The starting design is a helical minibinder of 67 residues that lays its second and fourth helices against a putative hemerythrin family protein from Magnetofaba australis.

Target sequence: MWRDEEFSVGVASLDEQHKGLFSAFMNLGQSIENVYDDKALGVMLNLLFIQMEGYVKTHLRYEELLLEKWSFPELEAHKQKHDLLENELAAYKKCLDAAEDEQKKAIAQQISLFMERWLINHIQGDDRAYGPHLRKMGVV

Starting binder sequence: QFEEKLEKLRRLGEKNLIAAISYALQLARGADKEGKKEIVKILREIAKKAPKEYRKVIEQAIELIEE

The predicted pose of the binder on its target:
Amino acid sequence: MWRDEEFSVGVASLDEQHKGLFSAFMNLGQSIENVYDDKALGVMLNLLFIQMEGYVKTHLRYEELLLEKWSFPELEAHKQKHDLLENELAAYKKCLDAAEDEQKKAIAQQISLFMERWLINHIQGDDRAYGPHLRKMGVV
Amino acid sequence: QFEEKLEKLRRLGEKNLIAAISYALQLARGADKEGKKEIVKILREIAKKAPKEYRKVIEQAIELIEE
Repeated sequence: MWRDEEFSVGVASLDEQHKGLFSAFMNLGQSIENVYDDKALGVMLNLLFIQMEGYVKTHLRYEELLLEKWSFPELEAHKQKHDLLENELAAYKKCLDAAEDEQKKAIAQQISLFMERWLINHIQGDDRAYGPHLRKMGVV
Repeated sequence: QFEEKLEKLRRLGEKNLIAAISYALQLARGADKEGKKEIVKILREIAKKAPKEYRKVIEQAIELIEE
């Protein structure tokens, strides 16, 4: 799914983290494919959500710290978009926790689709806005 | 053999927590009461080494197996 010409922001550490996020979002459904009952599915989705949320939070903080270190002019606007994502993830977690077991697979599919769309839009729009700035500062 | 599957579960617990829990839940579906006790014993060992945020979910897996 990752293609450098489509998704690279020109900074290796960020590109590696973006690749990891794509993998985490794709694994949400794949790791549960052979789970045979709805209660086991619920446990697996809780594990996958914890892992996904951990990757997202770590990446967002790293990105913000890097942009702050190199004085990216639109840092606060970028942070606001990160905050909105974290709020949406919290809302999805509440939805997943409240859902009946038979609804959890559909909610997981919605989360996976949401995160993939978010990541693509964020990389190709907002994250690429900082790429030229970071490269000008010598960040590789 | 079931003992070979328990060894696989231990190895997964060292390397890939999510794969380990998935395998444990699948293995427990086919296990008798004694086999489930062995699986739970390994999961408790895994939980002791796991990052804090995963421990509550591992306990949920254990509760499901013990039902």

From binder helix 2, I18, I21, S22, L25 and R29 cover a largely nonpolar strip of the target between Y36 and Q51. Binder E53, Y54, V57, Q60 and L64 run alongside on helix 4, and the terminal E67 forms a salt bridge with target K39. Every structure and binding effect here is computed rather than measured. Each round edits the parent, meaning the best design so far.

Round 1 makes V57->A in helix 4, where the valine rests against target V43, N46 and L47. Versus the parent, the variant is probably a much weaker binder. It has no reliable bound position, perhaps because alanine is too short to fill this central spot.

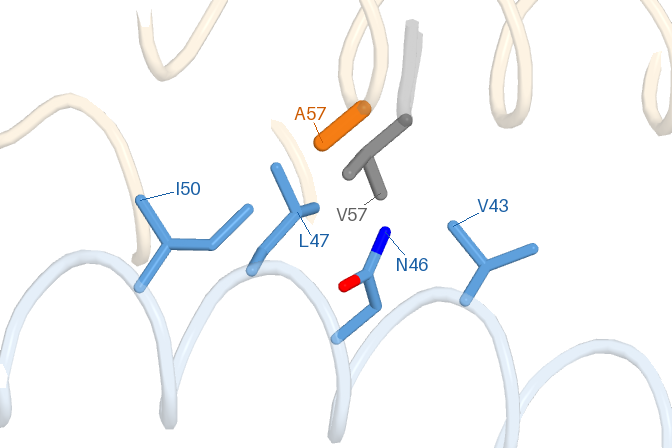
V57->A by target V43, N46, L47 and I50, with the old side chain gray, the new one orange and target residues blue. Throughout, dashed lines are the polar contacts of just the one model drawn; a bond that most other predictions lack is treated as absent in the text.

Round 2 tries I21->F/E53->Y/A61->L. Binder I21 meets target L47, binder E53 meets target I50, and binder A61 grazes target V43. With these edits in place, the binder appears to fall far short of the parent. No dependable complex emerges. All three side chains grow, so crowding is plausible.

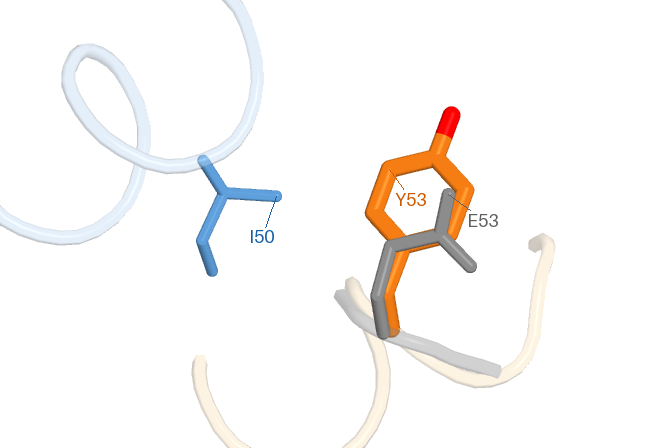
Binder E53->Y near target I50, overlaid on the parent's pose.

Round 3 makes L64->N, replacing a helix 4 leucine that lies against target K39 and A40. The predicted effect on binding is strongly negative. The binder's placement becomes uncertain. A short polar amide is probably a poor partner for alanine and the hydrocarbon stem of lysine.

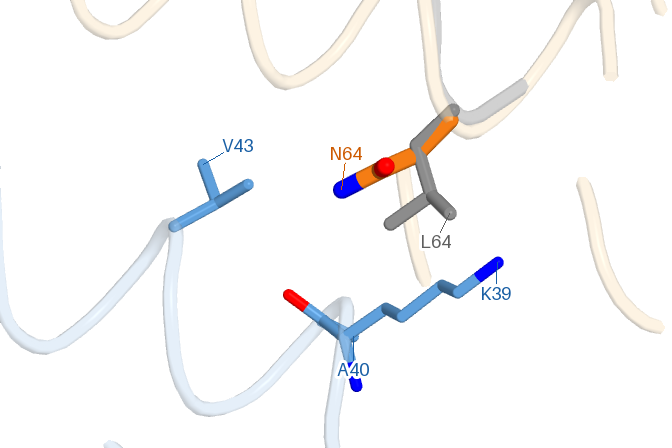
L64->N near target K39, A40 and V43, overlaid on the parent's pose.

Round 4 combines R29->I/Q60->V/A61->V. Binder R29 leans on target Y36, Q60 hydrogen-bonds to target N46, and A61 just reaches target V43. The computed outcome against the parent is a large loss. Without a trustworthy pose, the lost hydrogen bond and the helical cost of beta-branched residues remain only candidate causes.

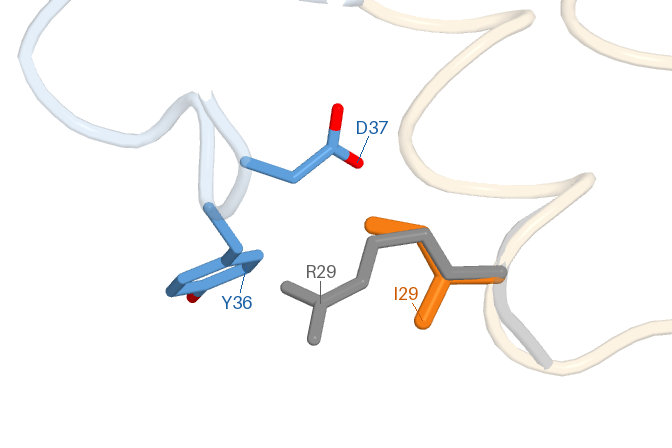
R29->I near target Y36 and D37, overlaid on the parent's pose.

Round 5 makes L25->F in helix 2, where leucine covers target A40 and V43. Introduced into this binder, the edit is a predicted improvement. Phenylalanine keeps that footing and also reaches target M44, suggesting that the broad ring covers the nonpolar patch more fully. F25 is carried forward.

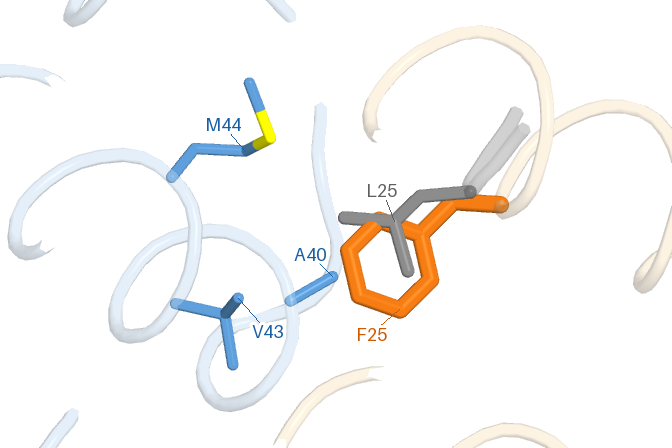
L25->F beside target A40, V43 and M44.

Round 6 edits helix 4 with Y54->V/V57->F/L64->Q. Binder Y54 contacts target L47 and I50, V57 contacts target V43, N46 and L47, and L64 contacts target K39. The variant probably binds far more weakly than the parent. It finds no convincing placement, possibly because moving bulk from position 54 to 57 spoils the fit while 64 turns polar.

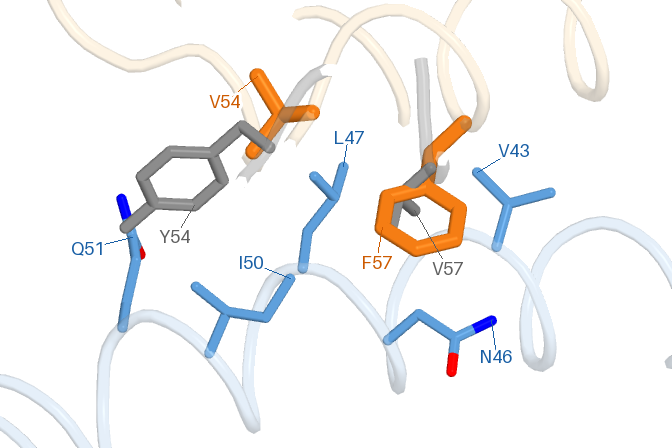
V57->F and Y54->V with target V43, N46, L47, I50 and Q51.

Round 7 tries I21->V/F25->Y/Y54->R. Binder I21 sits against target M44 and L47, F25 against target A40, V43 and M44, and Y54 against target L47 and I50. So edited, the binder appears to underperform the parent badly. Its docking is unresolved. Burying a hydroxyl or a charge on this nonpolar surface could be costly.

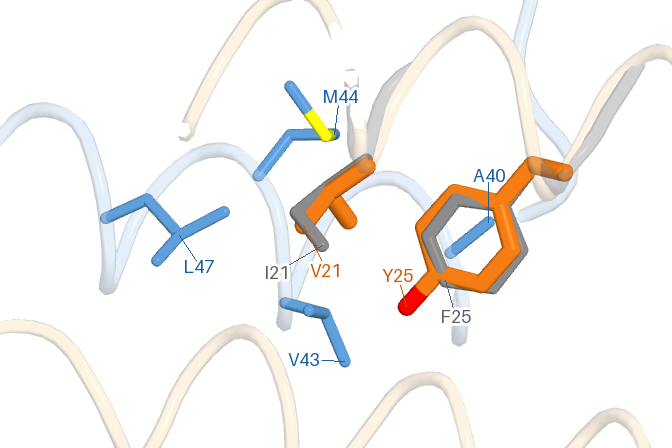
F25->Y and I21->V near target A40, V43, M44 and L47, overlaid on the parent's pose.

Round 8 makes R29->V/Y54->W/L64->D. Binder R29 brushes target V35 and Y36, Y54 covers target L47 and I50, and L64 meets target K39. The modelled effect on binding is sharply negative. No reliable contacts can be read. Aspartate may share asparagine's difficulty at 64 despite the nearby lysine, though the other edits could matter as much.

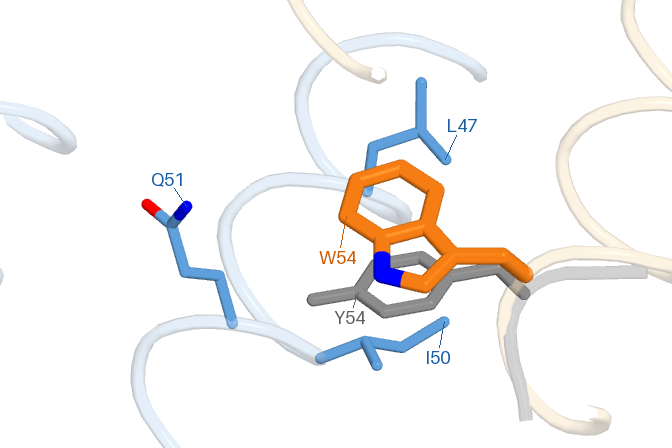
Y54->W near target L47, I50 and Q51, overlaid on the parent's pose.

Round 9 tests S22->M/F25->W/Y54->Q. Binder S22 hydrogen-bonds to target Y36 and touches target M44, F25 spans target A40, V43 and M44, and Y54 adjoins target L47 and I50. Compared with the parent, the predicted outcome is a heavy loss. The bound arrangement is uncertain. Helix 2 may become overfilled just as helix 4 loses an aromatic surface.

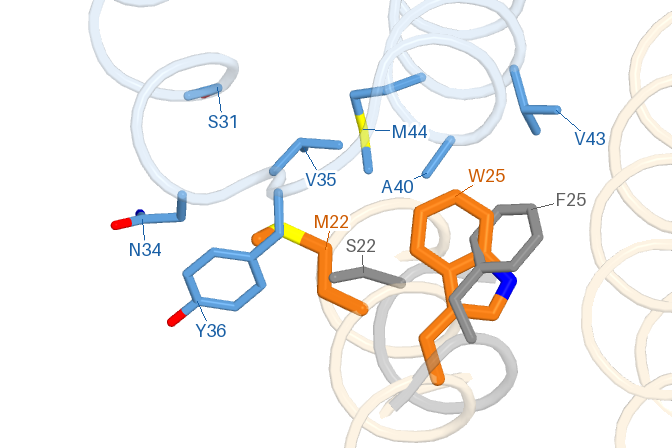
F25->W and S22->M with target S31, N34, V35, Y36, A40, V43 and M44.

Round 10 makes E53->F/Q60->L/L64->I. Binder E53 lies on target I50, Q60 skims target V43 and N46, and L64 rests on target K39. Together these edits are a major setback for predicted binding. No credible pose is available to explain why, but a more hydrophobic face is evidently not sufficient.

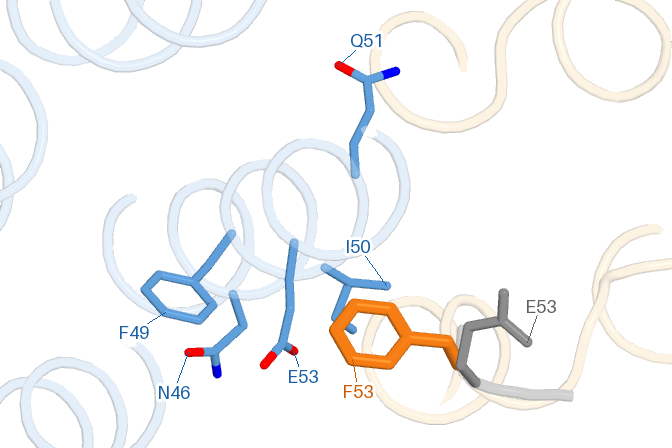
Binder E53->F near the target's N46, F49, I50, Q51 and E53, overlaid on the parent's pose.

Round 11 tries F25->L/A61->V/E67->R. Binder F25 covers target A40, V43 and M44, while A61 and E67 lightly contact target V43 and K39, respectively. Versus the parent, this is probably a far weaker binder. It cannot be placed with confidence. Undoing the phenylalanine gain likely contributes, and arginine might repel target K39.

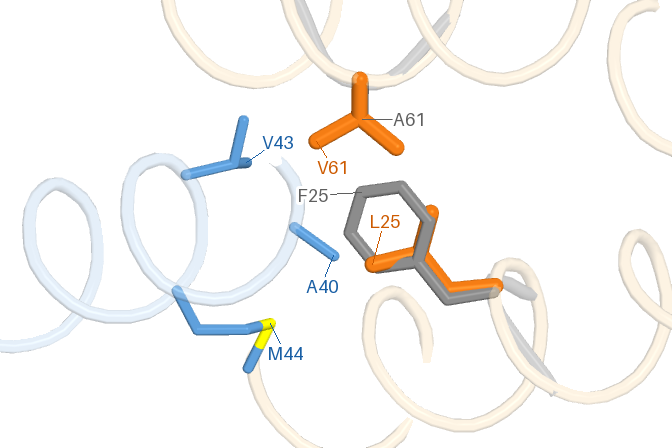
F25->L and A61->V near target A40, V43 and M44, overlaid on the parent's pose.

Round 12 makes F25->M alone, replacing the ring that lies over target A40, V43 and M44. With methionine in place, the binder appears to trail the parent by a wide margin. M25 touches the same residues, while binder I21 loses target M44 and L64 picks up target A40. These small shifts hardly explain the drop, though a rigid ring may brace the interface better than a flexible chain.

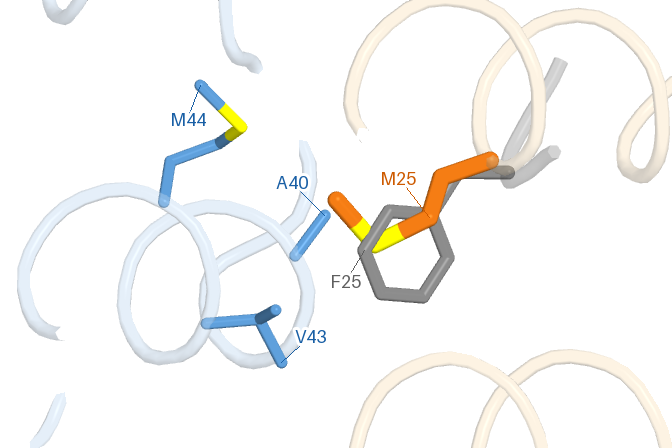
F25->M beside target A40, V43 and M44.

Round 13 combines N16->S/G30->R/V57->E. Binder N16, in a loop, and G30, in helix 2, have no persistent target partner, while V57 meets target V43, N46 and L47. The predicted effect on binding is positive. E57 gives up target V43 but stays against N46 and L47 and hydrogen-bonds to N46, and binder Y54 gains target Q51. Glutamate plausibly offers both a stem for packing and a polar tip. S16 and R30 remain unengaged but could help indirectly, for instance by steadying the fold. All three edits are carried forward.

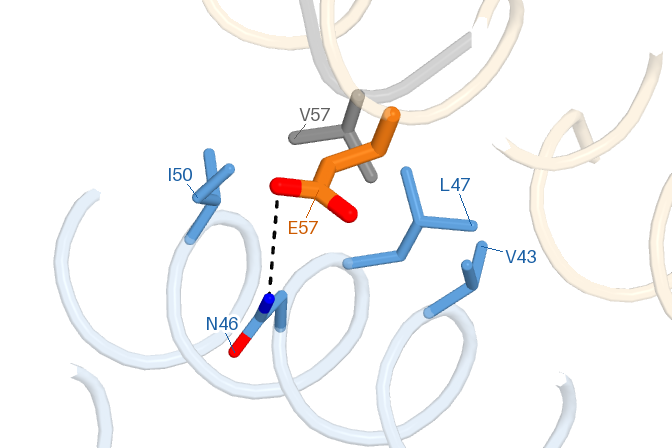
V57->E with target V43, N46, L47 and I50.

Round 14 makes I21->Q/Q26->I/L64->M. Binder I21 contacts target M44 and L47, Q26 on helix 2 has no lasting target contact, and L64 touches target K39. Relative to the parent, the computed outcome is a loss. The binder sits differently, with Q21 grazing target S23, I26 on target M44, and M64 on target K39, A40 and V43. Moving a nonpolar side chain from 21 to 26 may reorient helix 2.

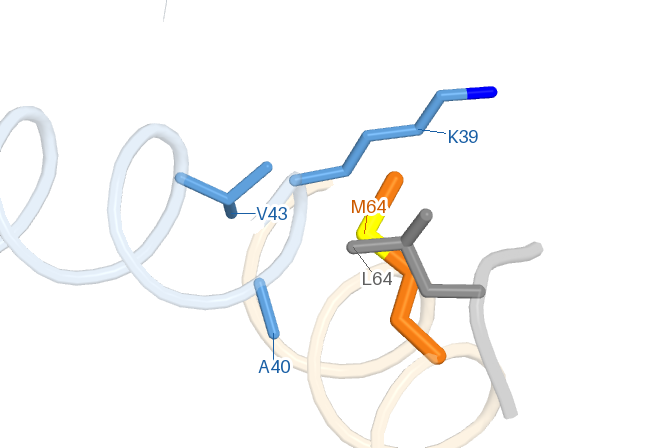
L64->M beside target K39, A40 and V43.

Round 15 makes Q1->S at the binder's N-terminus, which has no regular contact with the target. The edit is expected to be roughly neutral for binding. Serine is equally uninvolved, the likely reason that little changes, and the parent stays.

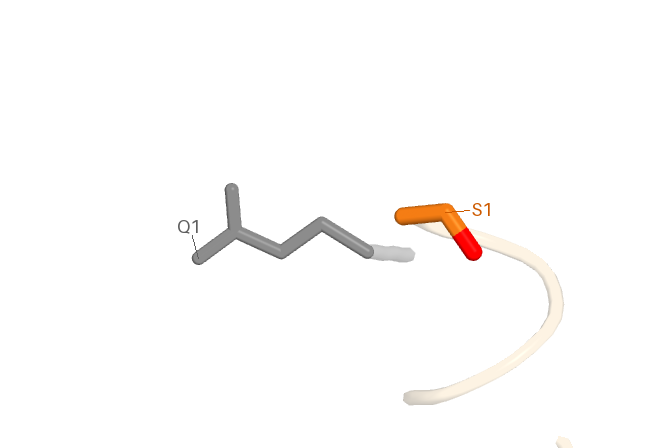
Q1->S, with no target residue near enough to draw.

Round 16 tries Q26->Y/E57->N/Q60->I. Binder Q26 has no steady partner, E57 hydrogen-bonds to target N46 and touches target L47, and Q60 rests on target V43. The variant is probably much weaker than the parent. No clear binding mode remains. Asparagine may lack glutamate's reach, but its effect cannot be separated from the others.

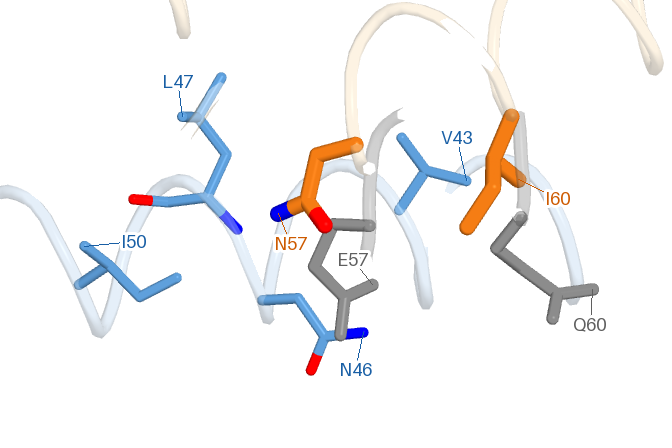
E57->N and Q60->I with target V43, N46, L47 and I50.

Round 17 makes S22->K in helix 2, where serine touches target M44. With lysine in place, the binder appears to roughly match the parent. K22 keeps that contact and hydrogen-bonds to the backbone of target E33. Such a bond may do little more than replace one to water. The parent is unchanged.

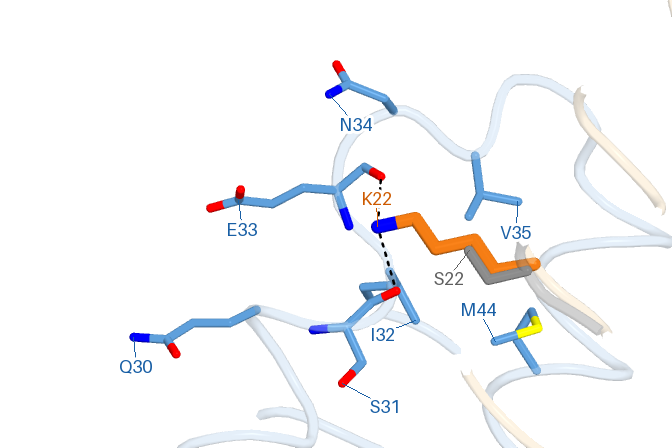
S22->K with target Q30 through V35 and M44.

Round 18 combines I21->V/S22->K/L64->I. Binder I21 lies against target M44 and L47, S22 against target M44, and L64 against target K39. The modelled effect on binding is positive. The new residues keep those contacts, and I64 adds target Y36. Binder A28 also settles against that tyrosine, binder K36 on helix 3 hydrogen-bonds to it, and E67 forms a salt bridge with target K39, while Y54 loses target Q51. A closer fit around target Y36 probably helps. No single edit can take the credit, and S22->K alone is about neutral. All three are carried forward.

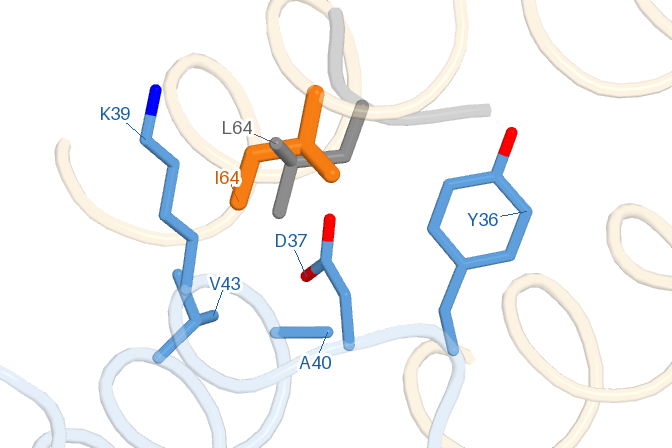
L64->I with target Y36, D37, K39, A40 and V43.

Round 19 makes V21->S, where the helix 2 valine contacts target M44 and L47. Against the parent, the predicted outcome is a loss. Serine scarcely reaches either residue, binder A28 and K36 let go of target Y36, and binder E57 comes close to the like-charged target D97. A nonpolar side chain at 21 seems to help seat the whole binder, and V21 stays.

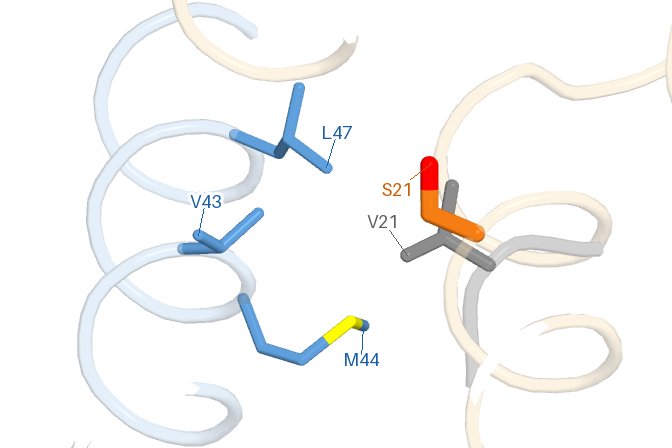
V21->S beside target V43, M44 and L47.

The best design overall comes from round 18 and carries N16->S/I21->V/S22->K/L25->F/G30->R/V57->E/L64->I. It is predicted to bind far better than the start, with a confidently modelled interface.

Final binder sequence: QFEEKLEKLRRLGEKSLIAAVKYAFQLARRADKEGKKEIVKILREIAKKAPKEYRKEIEQAIEIIEE

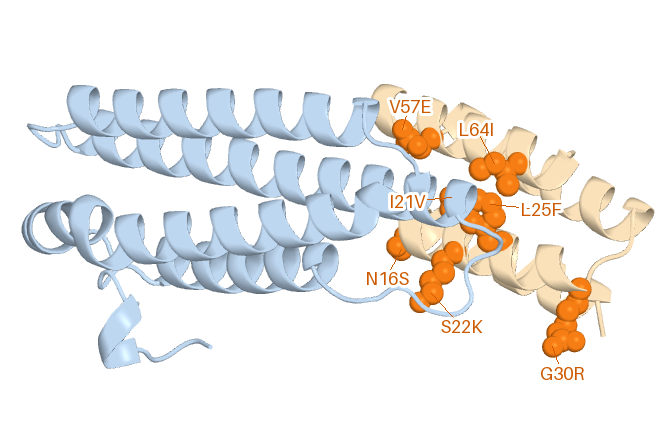
The final complex, with the target pale blue, the binder pale orange and side chains that differ from the start as orange spheres.

The predictions favor a binder that covers target A40, V43, M44 and L47 with closely fitted nonpolar side chains. The clearest preference is phenylalanine at binder position 25, ahead of both leucine and methionine. Position 21 suits valine or isoleucine, and position 64 suits leucine or isoleucine against target K39. Position 57 seems to need enough length to reach target N46 and L47, with glutamate adding a hydrogen bond. Binder I18 and Y54 extend the cover toward target L48 and I50, though neither is tested alone. At the other end, the favored design surrounds target Y36 with binder F25, A28, R29, K36 and I64, and pairs E67 with target K39.

The predictions disfavor alanine at 57, small polar residues at 21 or 64, and every tested combination that replaces Y54, Q60 or A61. They also suggest caution about adding hydrophobic bulk wholesale. A losing combination says little about each of its members, however, since I21->V and L64->I each appear both in a large predicted loss and in the best design.